# Nanobody variants against the Nus factor SuhB

Target, SuhB from Gammaproteobacteria: MTEAQRESLCDLIRQAGAHAQALRDAGLQVDKKSRQDFVSQADLAVEQQIKGWLQAHFPQEGFLGEESGFAGDEQTVWVLDPVDGTTNFILGMDYWCISLARVCQGELTLGIIYAPDRDEFFFAGRGEGAYLNGQRLTLREPDPDAVVVGMGRSSRAPASDYAQAIATLLDAGLEYRRFGAGALMLAHVAAGQLHAYYEAHMNSWDALAGMLLIEEAGGKCNAFLANEGLRRGNLVLAGCASVQPRLAALLAK

Starting nanobody: QVQLVESGGGVVQPGRSLRLSCAASGFTDPIILMGWYRQAPGKQRELVARIFTIVGTPNYADSVKGRFTISRDNSKNTMYLQMNSLKPEDTAVYYCAAVTILPGGEAEEHWGQGTQVTVSS

Computed backbone of the complex, before any changes:
């Protein structure tokens, strides 16, 4: 991928985000009842714009999207969630994002997370570092007595398992947060606003970009792509280098 | 400078067809939605049909589903409404609308002047 193609892709993602905001916020005076239709079209519009650009510039590469599923080559695959945090987006909350990753021969090579309402553009390349709005991200280890863990609930597990994970964290002296957009929470781990993230199962389109951001900022992640994680999803245990293994000992079964 | 100009309205008998056109001109910002709305005397303006320009998916009011078809000619920046099997309750002024996205992400609404459709026996 050339530097010019990279810049063009980033510009497109910003445009797609702006179009999603406009569709969500477009209220024809006589058509206020259609807001949910506008919001659902925003998901489709973001995916179509990004998928179209990828097909034009990388016609031989595969695509895995939350809305359209998997198509194309399995060795080099683009992985997209067009709107992570859809409930937040519908409600008009600013905590949602576009998440895009590239996997080449089993290796995560590029990750982008863009939160339009927050004006936060996250970028990571394998071996290139992690960035927020052009500023390099470098994780610092927290005070072990002041750790805050981001959490998400998998629909694949009973609510009691999620409640038990919370209880386990609190009993170990860890605090938690749940903001309703897993990809963006992972990006905020990479930015140092949270110290780790746990979810019992995430789909690859929510997990991969944020996990690359964390690794390139100096953190640790579990082997998400193992056991067909690209297509089946996997456990997410990611965070600061001292915190991630601690969480793995507490929560991984 | 931006303009939406409707044409094709008229008086027809029930069961007949009309085709409305909306010509868009002077737009420098991208159009993300175009649509047809109508207002009957003494009633509020209501959605008839619209098209989200990026995806191209049409959306119809229940009262016109299966009878009306919206389409767009991107090369001419023109939107059409094919109205088949017209009924007296379709009598209204029909308005073309467009939504653009400004630099910075705000949406802006644009409306035409309207064209009268009268369906009477």
């Amino acid at each position: 991928m050339t530097e010019a193609q990279r810049e063009s892709l980033c510009d497109l993602i910003r445009q797609a985000g702006a179009h999603a905001q406009a569709l969500r916020d477009a209220g024809l005076q006589v058509d206020k009842k259609s807001r949910q239709d506008f919001v659902s079209q925003a998901d489709l519009a973001v995916e179509q714009q990004i998928k179209g650009w990828l097909q034009a510039h990388f016609p031989q590469e595969g695509f895995l999207g939350e809305e359209s599923g998997f198509a194309g080559d399995e060795q080099t695959v683009w992985v997209l969630d067009p709107v992570d945090g859809t409930t937040n987006f519908i409600l008009g909350m600013d905590y949602w994002c576009i998440s895009l990753a590239r996997v080449c021969q089993g290796e995560l090579t590029l990750g982008i997370i863009y939160a339009p309402d927050r004006d936060e553009f996250f970028f990571a390349g394998r071996g290139e570092g992690a960035y927020l709005n052009g500023q390099r991200l470098t994780l610092r280890e927290p005070d072990p007595d002041a750790v805050v863990v981001g959490m998400g609930r998998s629909s694949r597990a009973p609510a009691s398992d999620y409640a038990q994970a919370i209880a386990t964290l609190l009993d170990a002296g860890l605090e938690y947060r749940r903001f309703g957009a897993g990809a963006l929470m992972l990006a905020h781990v990479a930015a140092g606003q949270l110290h780790a993230y746990y979810e019992a199962h995430m789909n690859s389109w929510d997990a991969l970009a944020g996990m690359l951001l964390i690794e390139e900022a100096g953190g640790k992640c579990n082997a998400f792509l193992a056991n067909e994680g690209l297509r089946r999803g996997n456990l997410v245990l990611a965070g600061c280098a001292s915190v991630q293994p601690r969480l793995a000992a507490l929560l991984a079964k | 400078q931006v303009q939406l100009v409707e044409s094709g309205g008229g008086v027809v008998q029930p069961g007949r067809s009309l085709r409305l056109s909306c010509a868009a001109s002077g737009f420098t910002d991208p159009i993300i939605l175009m649509g047809w709305y109508r207002q009957a005397p003494g009633k509020q303006r209501e959605l008839v049909a619209r098209i989200f320009t990026i995806v191209g998916t049409p959306n119809y009011a229940d009262s016109v589903k299966g009878r009306f078809t919206i389409s767009r000619d991107n090369s001419k920046n023109t939107m059409y409404l094919q109205m088949n099997s017209l009924k007296p309750e379709d009598t209204a002024v029909y308005y073309c609308a467009a939504v653009t996205i400004l630099p910075g992400g705000e949406a802006e609404e644009h409306w035409g002047q309207g064209t009268q459709v009268t369906v009477s026996s």

The site on SuhB is mostly helical. One helix presents His19, Ala22 and Leu23, and the chain runs on through Asp25 and Ala26 to a loop at Val30. Another helical stretch presents Phe38, Gln41, Leu44, Ala45, Gln48 and Gln49.

Numbering is sequential along each chain and follows no antibody scheme. Target residues are marked as SuhB's, and all others belong to the nanobody. Each mutant is compared with the parent sequence, meaning the best design up to that point. The structures and binding effects are computed, so they are plausible estimates and not measurements.

## CDR3 and CDR2 across the site

E109Y replaces a CDR3 glutamate that lies against SuhB Leu28 and hydrogen-bonds to its backbone. The mutant is predicted to bind more weakly and is set aside. It cannot be placed reliably on the target, so poor accommodation of the large ring is only a guess.

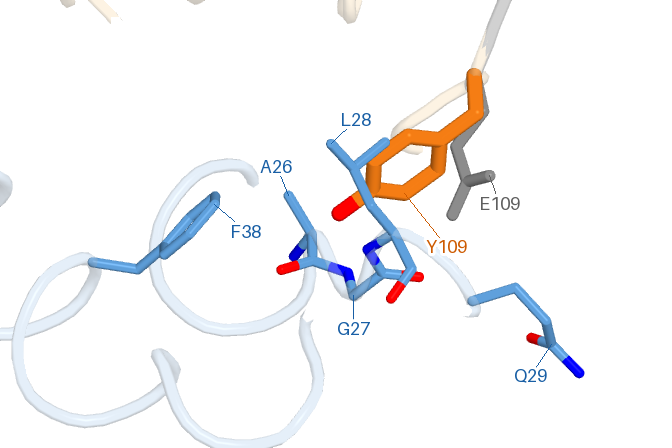
E109Y overlaid on the parent pose near SuhB Leu28 and Gln29, with the old side chain gray, the new one orange and target residues blue. Dashes in these pictures mark polar contacts in a single prediction; only those that persist from model to model count as bonds in the text.

V55H changes a CDR2 valine resting on SuhB Leu44 and Ala45. The predicted effect is negative, and valine stays. No dependable binding geometry emerges, but histidine may be too large and polar for this nonpolar patch.

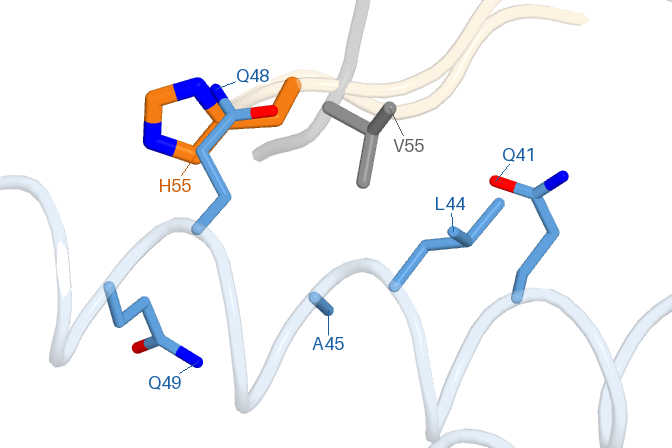
V55H overlaid on the parent pose beside SuhB Leu44 and Ala45.

I101Q puts an amide in CDR3 where isoleucine touches SuhB Ala18, His19 and Ala22. The edit is computed to be favorable and enters the parent sequence. Gln101 keeps those contacts and hydrogen-bonds to SuhB His19, while Gly105 gains a backbone-to-backbone hydrogen bond with SuhB Ala22. The gain may come from these bonds or from shedding a bulky hydrophobic group.

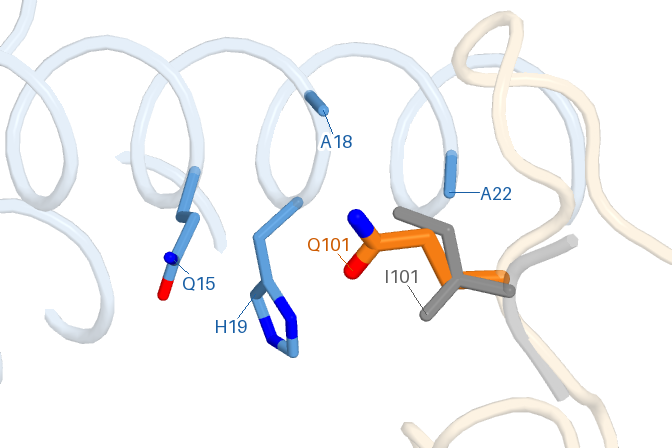
I101Q with SuhB Ala18, His19 and Ala22.

## Around SuhB Ala22 and Leu23

I32N alters a CDR1 isoleucine seated against SuhB His19, Ala22 and Leu23. This mutant is predicted to bind far more weakly and is dropped. Its placement is uncertain. Asparagine is similar in size but polar, and burying its amide against these largely nonpolar neighbors is probably costly.

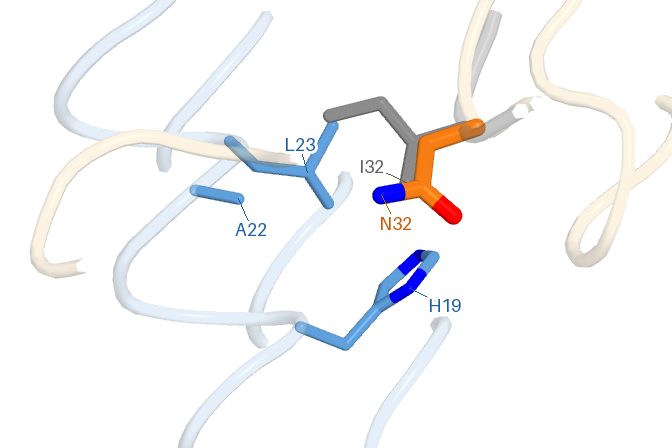
I32N overlaid on the parent pose at SuhB His19, Ala22 and Leu23.

F52Q removes a CDR2 ring that contacts SuhB Leu23, Phe38 and Gln41. The predicted effect is strongly negative, so Phe52 stays. The mutant has no reliable docked position. Glutamine presumably cannot replace the broad nonpolar face that bridges the helices.

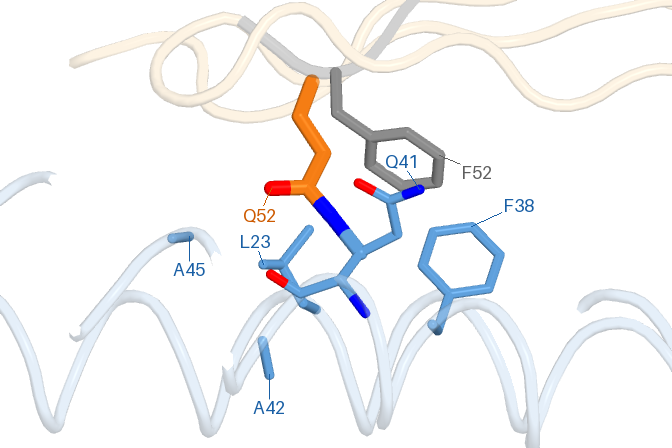
F52Q among SuhB Leu23, Phe38 and Gln41.

Q101F exchanges the glutamine hydrogen-bonded to SuhB His19 for an aromatic residue. The change is computed to be unfavorable and is not kept. Phe101 still touches SuhB Ala18, His19 and Ala22 but lacks the hydrogen bond. As with isoleucine, hydrophobic bulk seems to bring no benefit here.

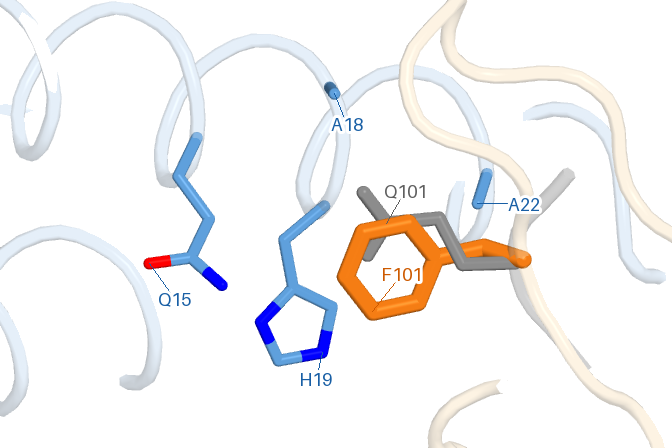
Q101F beside SuhB Ala18, His19 and Ala22.

E106K reverses the charge of a CDR3 residue that only grazes SuhB Ala22. The mutant is predicted to bind more tightly and becomes the parent sequence. Lys106 lightly touches SuhB Ala22 and Asp25, so replacing repulsion from that aspartate with attraction is a plausible cause. Elsewhere, Val55 gains contact with SuhB Gln41, Arg50 loses its salt bridge to SuhB Asp37, and Ala107 loses contact with SuhB Ala22.

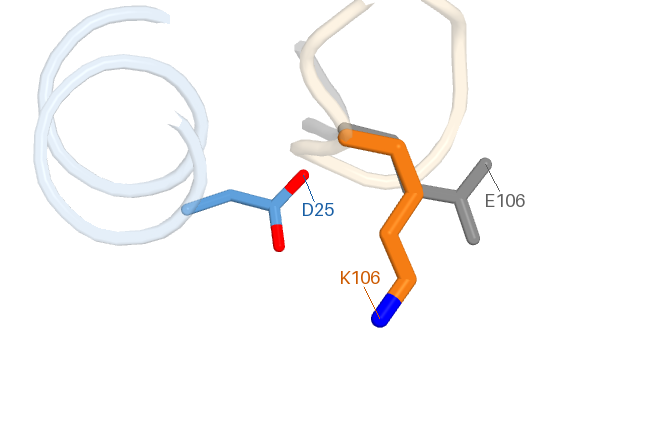
E106K near SuhB Asp25.

G105V adds a branched side chain to the CDR3 glycine whose backbone bonds to SuhB Ala22. The edit is computed to be highly unfavorable and is discarded. No trustworthy pose results. Valine may crowd the helix or prevent a backbone turn that glycine allows.

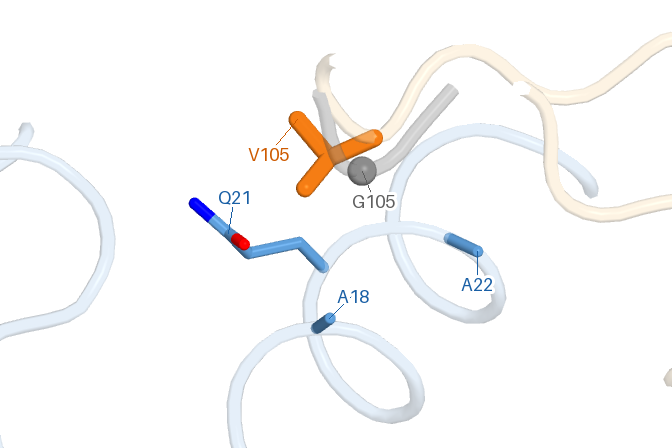
G105V with SuhB Ala18, Gln21 and Ala22.

## The CDR2 tip and the CDR3 loop

I54F enlarges a CDR2 residue that touches SuhB His19, Ala45 and Gln49 and makes a backbone hydrogen bond to SuhB Gln48. The predicted effect is negative, and isoleucine stays. Phe54 touches all of these residues, but its hydrogen bond disappears, as do those from Gln101 to SuhB His19 and from Ala107 to SuhB Asp25. Some packing is gained elsewhere, which suggests that the ring shifts the binder into a less suitable fit.

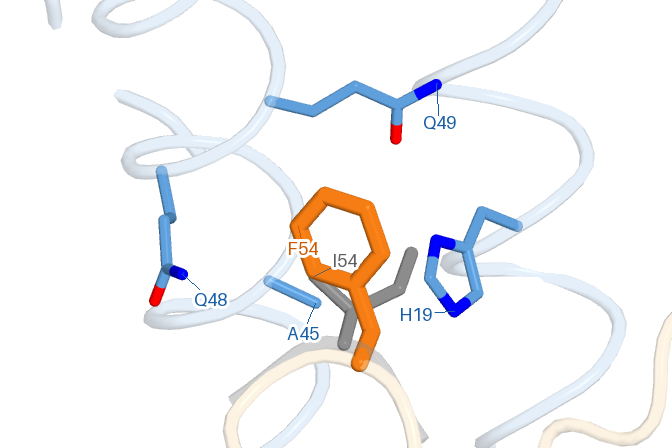
I54F among SuhB His19, Ala45, Gln48 and Gln49.

G105A adds just a methyl group to the glycine bonded to the SuhB Ala22 backbone. The mutant is predicted to bind far more weakly and is dropped. Its pose, too, is unresolved. Together with the valine result, this suggests that either the space or the loop shape calls for glycine.

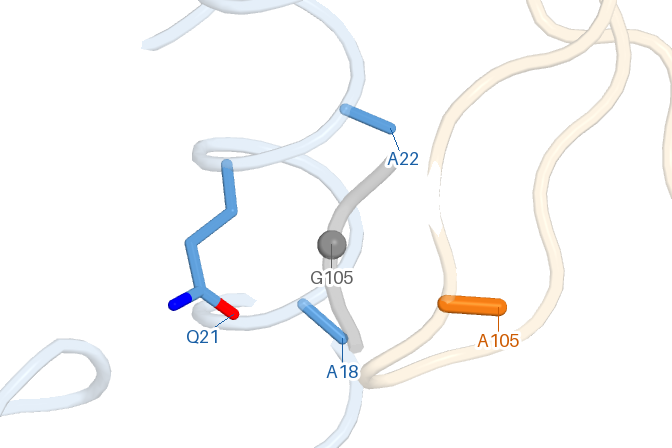
G105A overlaid on the parent pose near SuhB Ala18, Gln21 and Ala22.

V55Q replaces the valine now lying against SuhB Gln41, Leu44 and Ala45. The edit is computed to be unfavorable and is left out. Gln55 only brushes SuhB Gln41 and Gln48, giving up the nonpolar patch. Like histidine, it seems a poor substitute for a compact hydrophobic group.

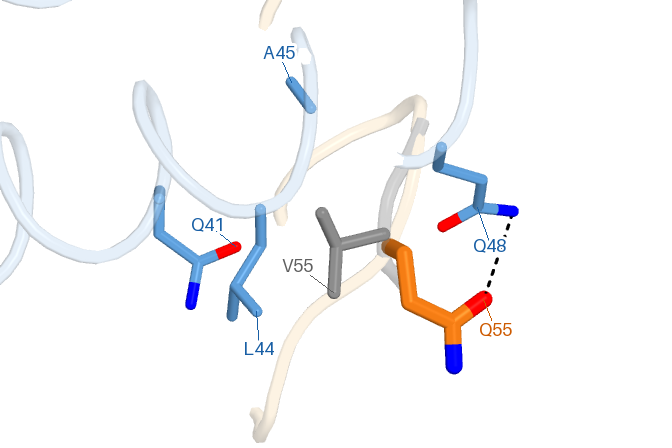
V55Q with SuhB Gln41, Leu44, Ala45 and Gln48.

## Around SuhB Ala26 and Val30

V99A trims a CDR3 valine that is now in faint contact with SuhB Ala26 and Val30. Predicted binding is essentially unchanged, and the parent sequence keeps valine. Ala99 just reaches SuhB Ala26, so the missing methyl groups probably contribute little.

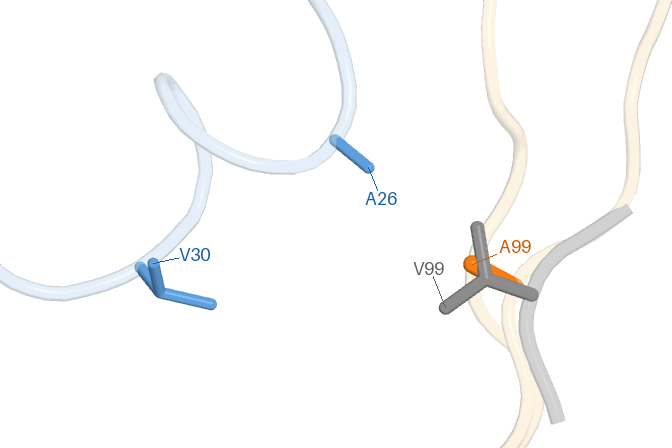
V99A near SuhB Ala26 and Val30.

A107P changes a CDR3 alanine that sits against SuhB Asp25 and Ala26, with a backbone hydrogen bond to the aspartate. The predicted effect is negative, so alanine remains. Pro107 keeps the packing but loses the bond, and Val55 loses contact with SuhB Gln41. Proline has no backbone NH to donate, which may account for the result.

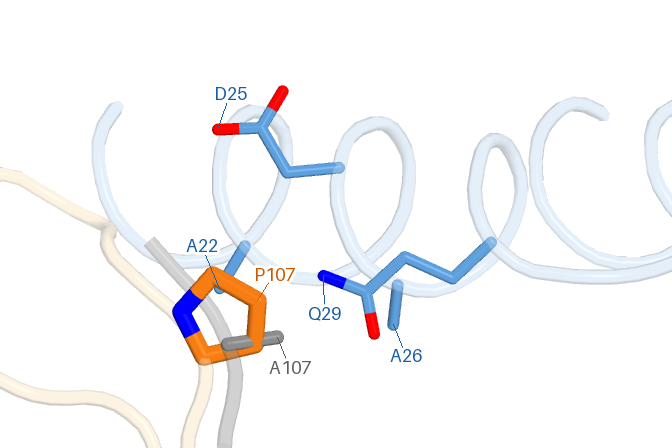
A107P beside SuhB Asp25 and Ala26.

L33I/E109P changes both a CDR1 leucine touching SuhB Phe38 and the glutamate now resting on SuhB Val30. The mutant is predicted to bind more tightly, and both edits are carried forward. Ile33 reaches SuhB Leu23 as well as Phe38, while Pro109 stays on SuhB Val30. Framework Tyr37 also meets that valine and Arg50 regains its salt bridge to SuhB Asp37, though Ile32 loses contact with SuhB Leu23. Better packing or a stiffer CDR3 could be responsible, but neither edit is tested alone.

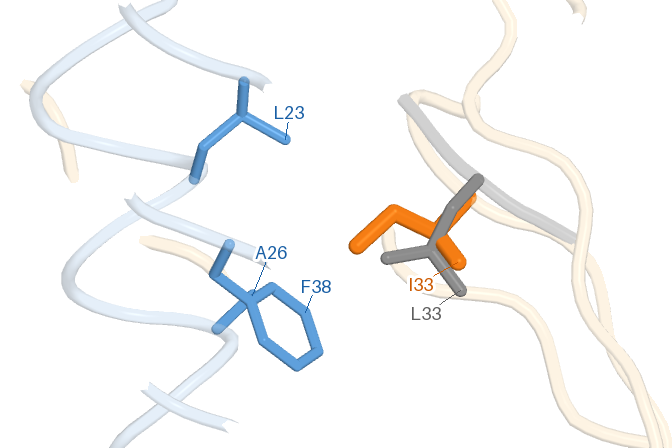
The L33I edit of L33I/E109P, with SuhB Leu23, Ala26 and Phe38.

P109V swaps the new proline on SuhB Val30 for valine. The predicted effect is neutral, and proline stays. Val109 touches SuhB Gln29 and Val30, and the similar outcome suggests that proline's rigidity is not essential.

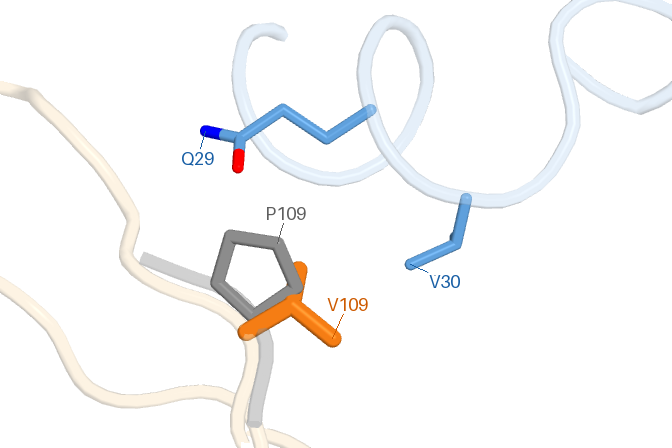
P109V beside SuhB Gln29 and Val30.

## The helix faces at SuhB His19 and Phe38

Q101P replaces the glutamine that hydrogen-bonds to SuhB His19 and leans on SuhB Ala22. The edit is computed to be favorable and joins the parent sequence. Pro101 only skims those residues. Thr57 in CDR2 now touches and hydrogen-bonds to SuhB Gln41, and Ile32 regains SuhB Leu23. Lost are the Gly105 backbone bond, the Arg50 salt bridge and the Tyr37 contact with SuhB Val30. This mixed exchange does not clearly explain the gain, though proline may hold CDR3 in a useful shape.

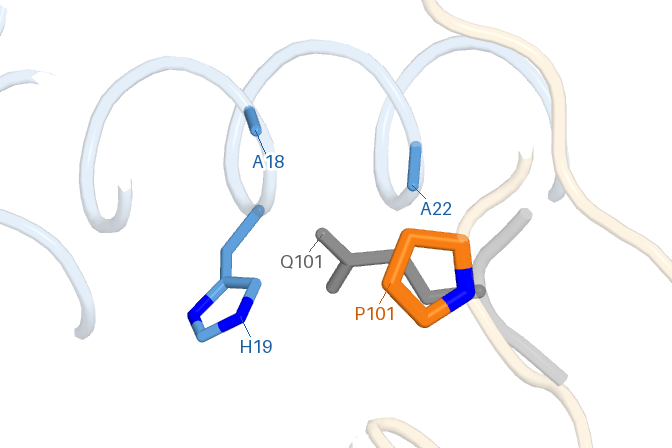
Q101P with SuhB Ala18, His19 and Ala22.

F52L puts an aliphatic side chain in place of the ring against SuhB Leu23, Phe38 and Gln41. The mutant is predicted to bind much more weakly and is not kept. Leu52 has the same neighbors, and the Arg50 salt bridge and Tyr37 contact even return, so the contacts alone do not explain the loss. With glutamine also disfavored, the position probably needs the size and flatness of a ring.

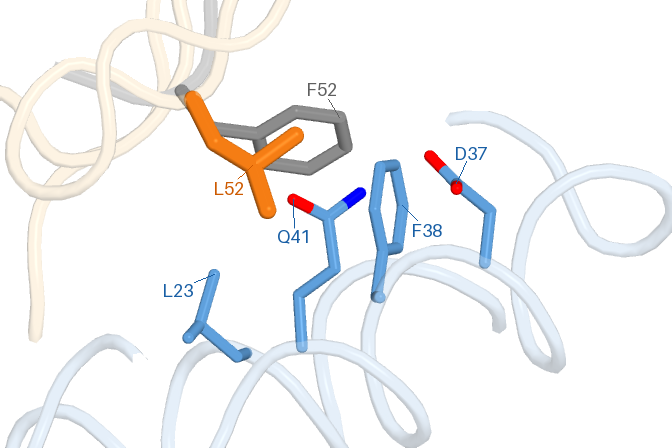
F52L among SuhB Leu23, Asp37, Phe38 and Gln41.

## The interface as a whole

The best design of the series carries L33I/I101P/E106K/E109P. It is predicted to bind far more tightly than the starting nanobody, and its interface is modelled with confidence.

Its sequence: QVQLVESGGGVVQPGRSLRLSCAASGFTDPIIIMGWYRQAPGKQRELVARIFTIVGTPNYADSVKGRFTISRDNSKNTMYLQMNSLKPEDTAVYYCAAVTPLPGGKAEPHWGQGTQVTVSS

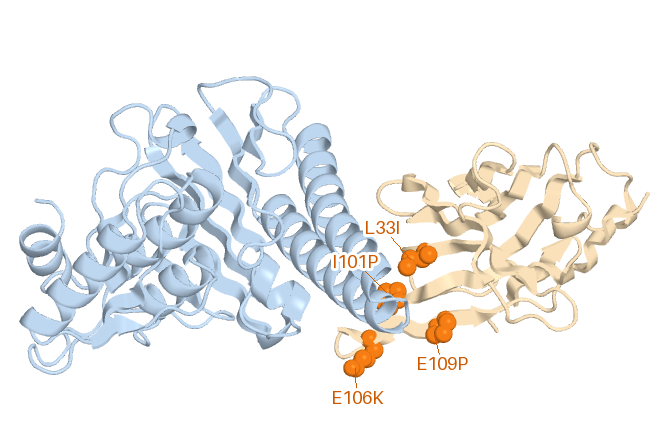
The final complex, with SuhB pale blue, the nanobody pale orange and the side chains that differ from the start as orange spheres.

The predictions favor a hydrophobic center over SuhB Ala22, Leu23 and Phe38, carried by aliphatic Ile32 and aromatic Phe52, with Ile33 alongside. Near SuhB Ala45, they favor the compact branched side chains of Ile54 and Val55. In CDR3 they prefer proline at 101, glycine at 105, lysine at 106 near SuhB Asp25, and a free backbone NH at 107. Position 99 accepts valine or alanine, and 109 accepts proline or valine.

The largest predicted penalties come from making position 32 polar, removing the ring at 52 or adding a side chain at 105. Aromatic rings at 54, 101 and 109, larger polar residues at 55 and proline at 107 are also computed to be unfavorable.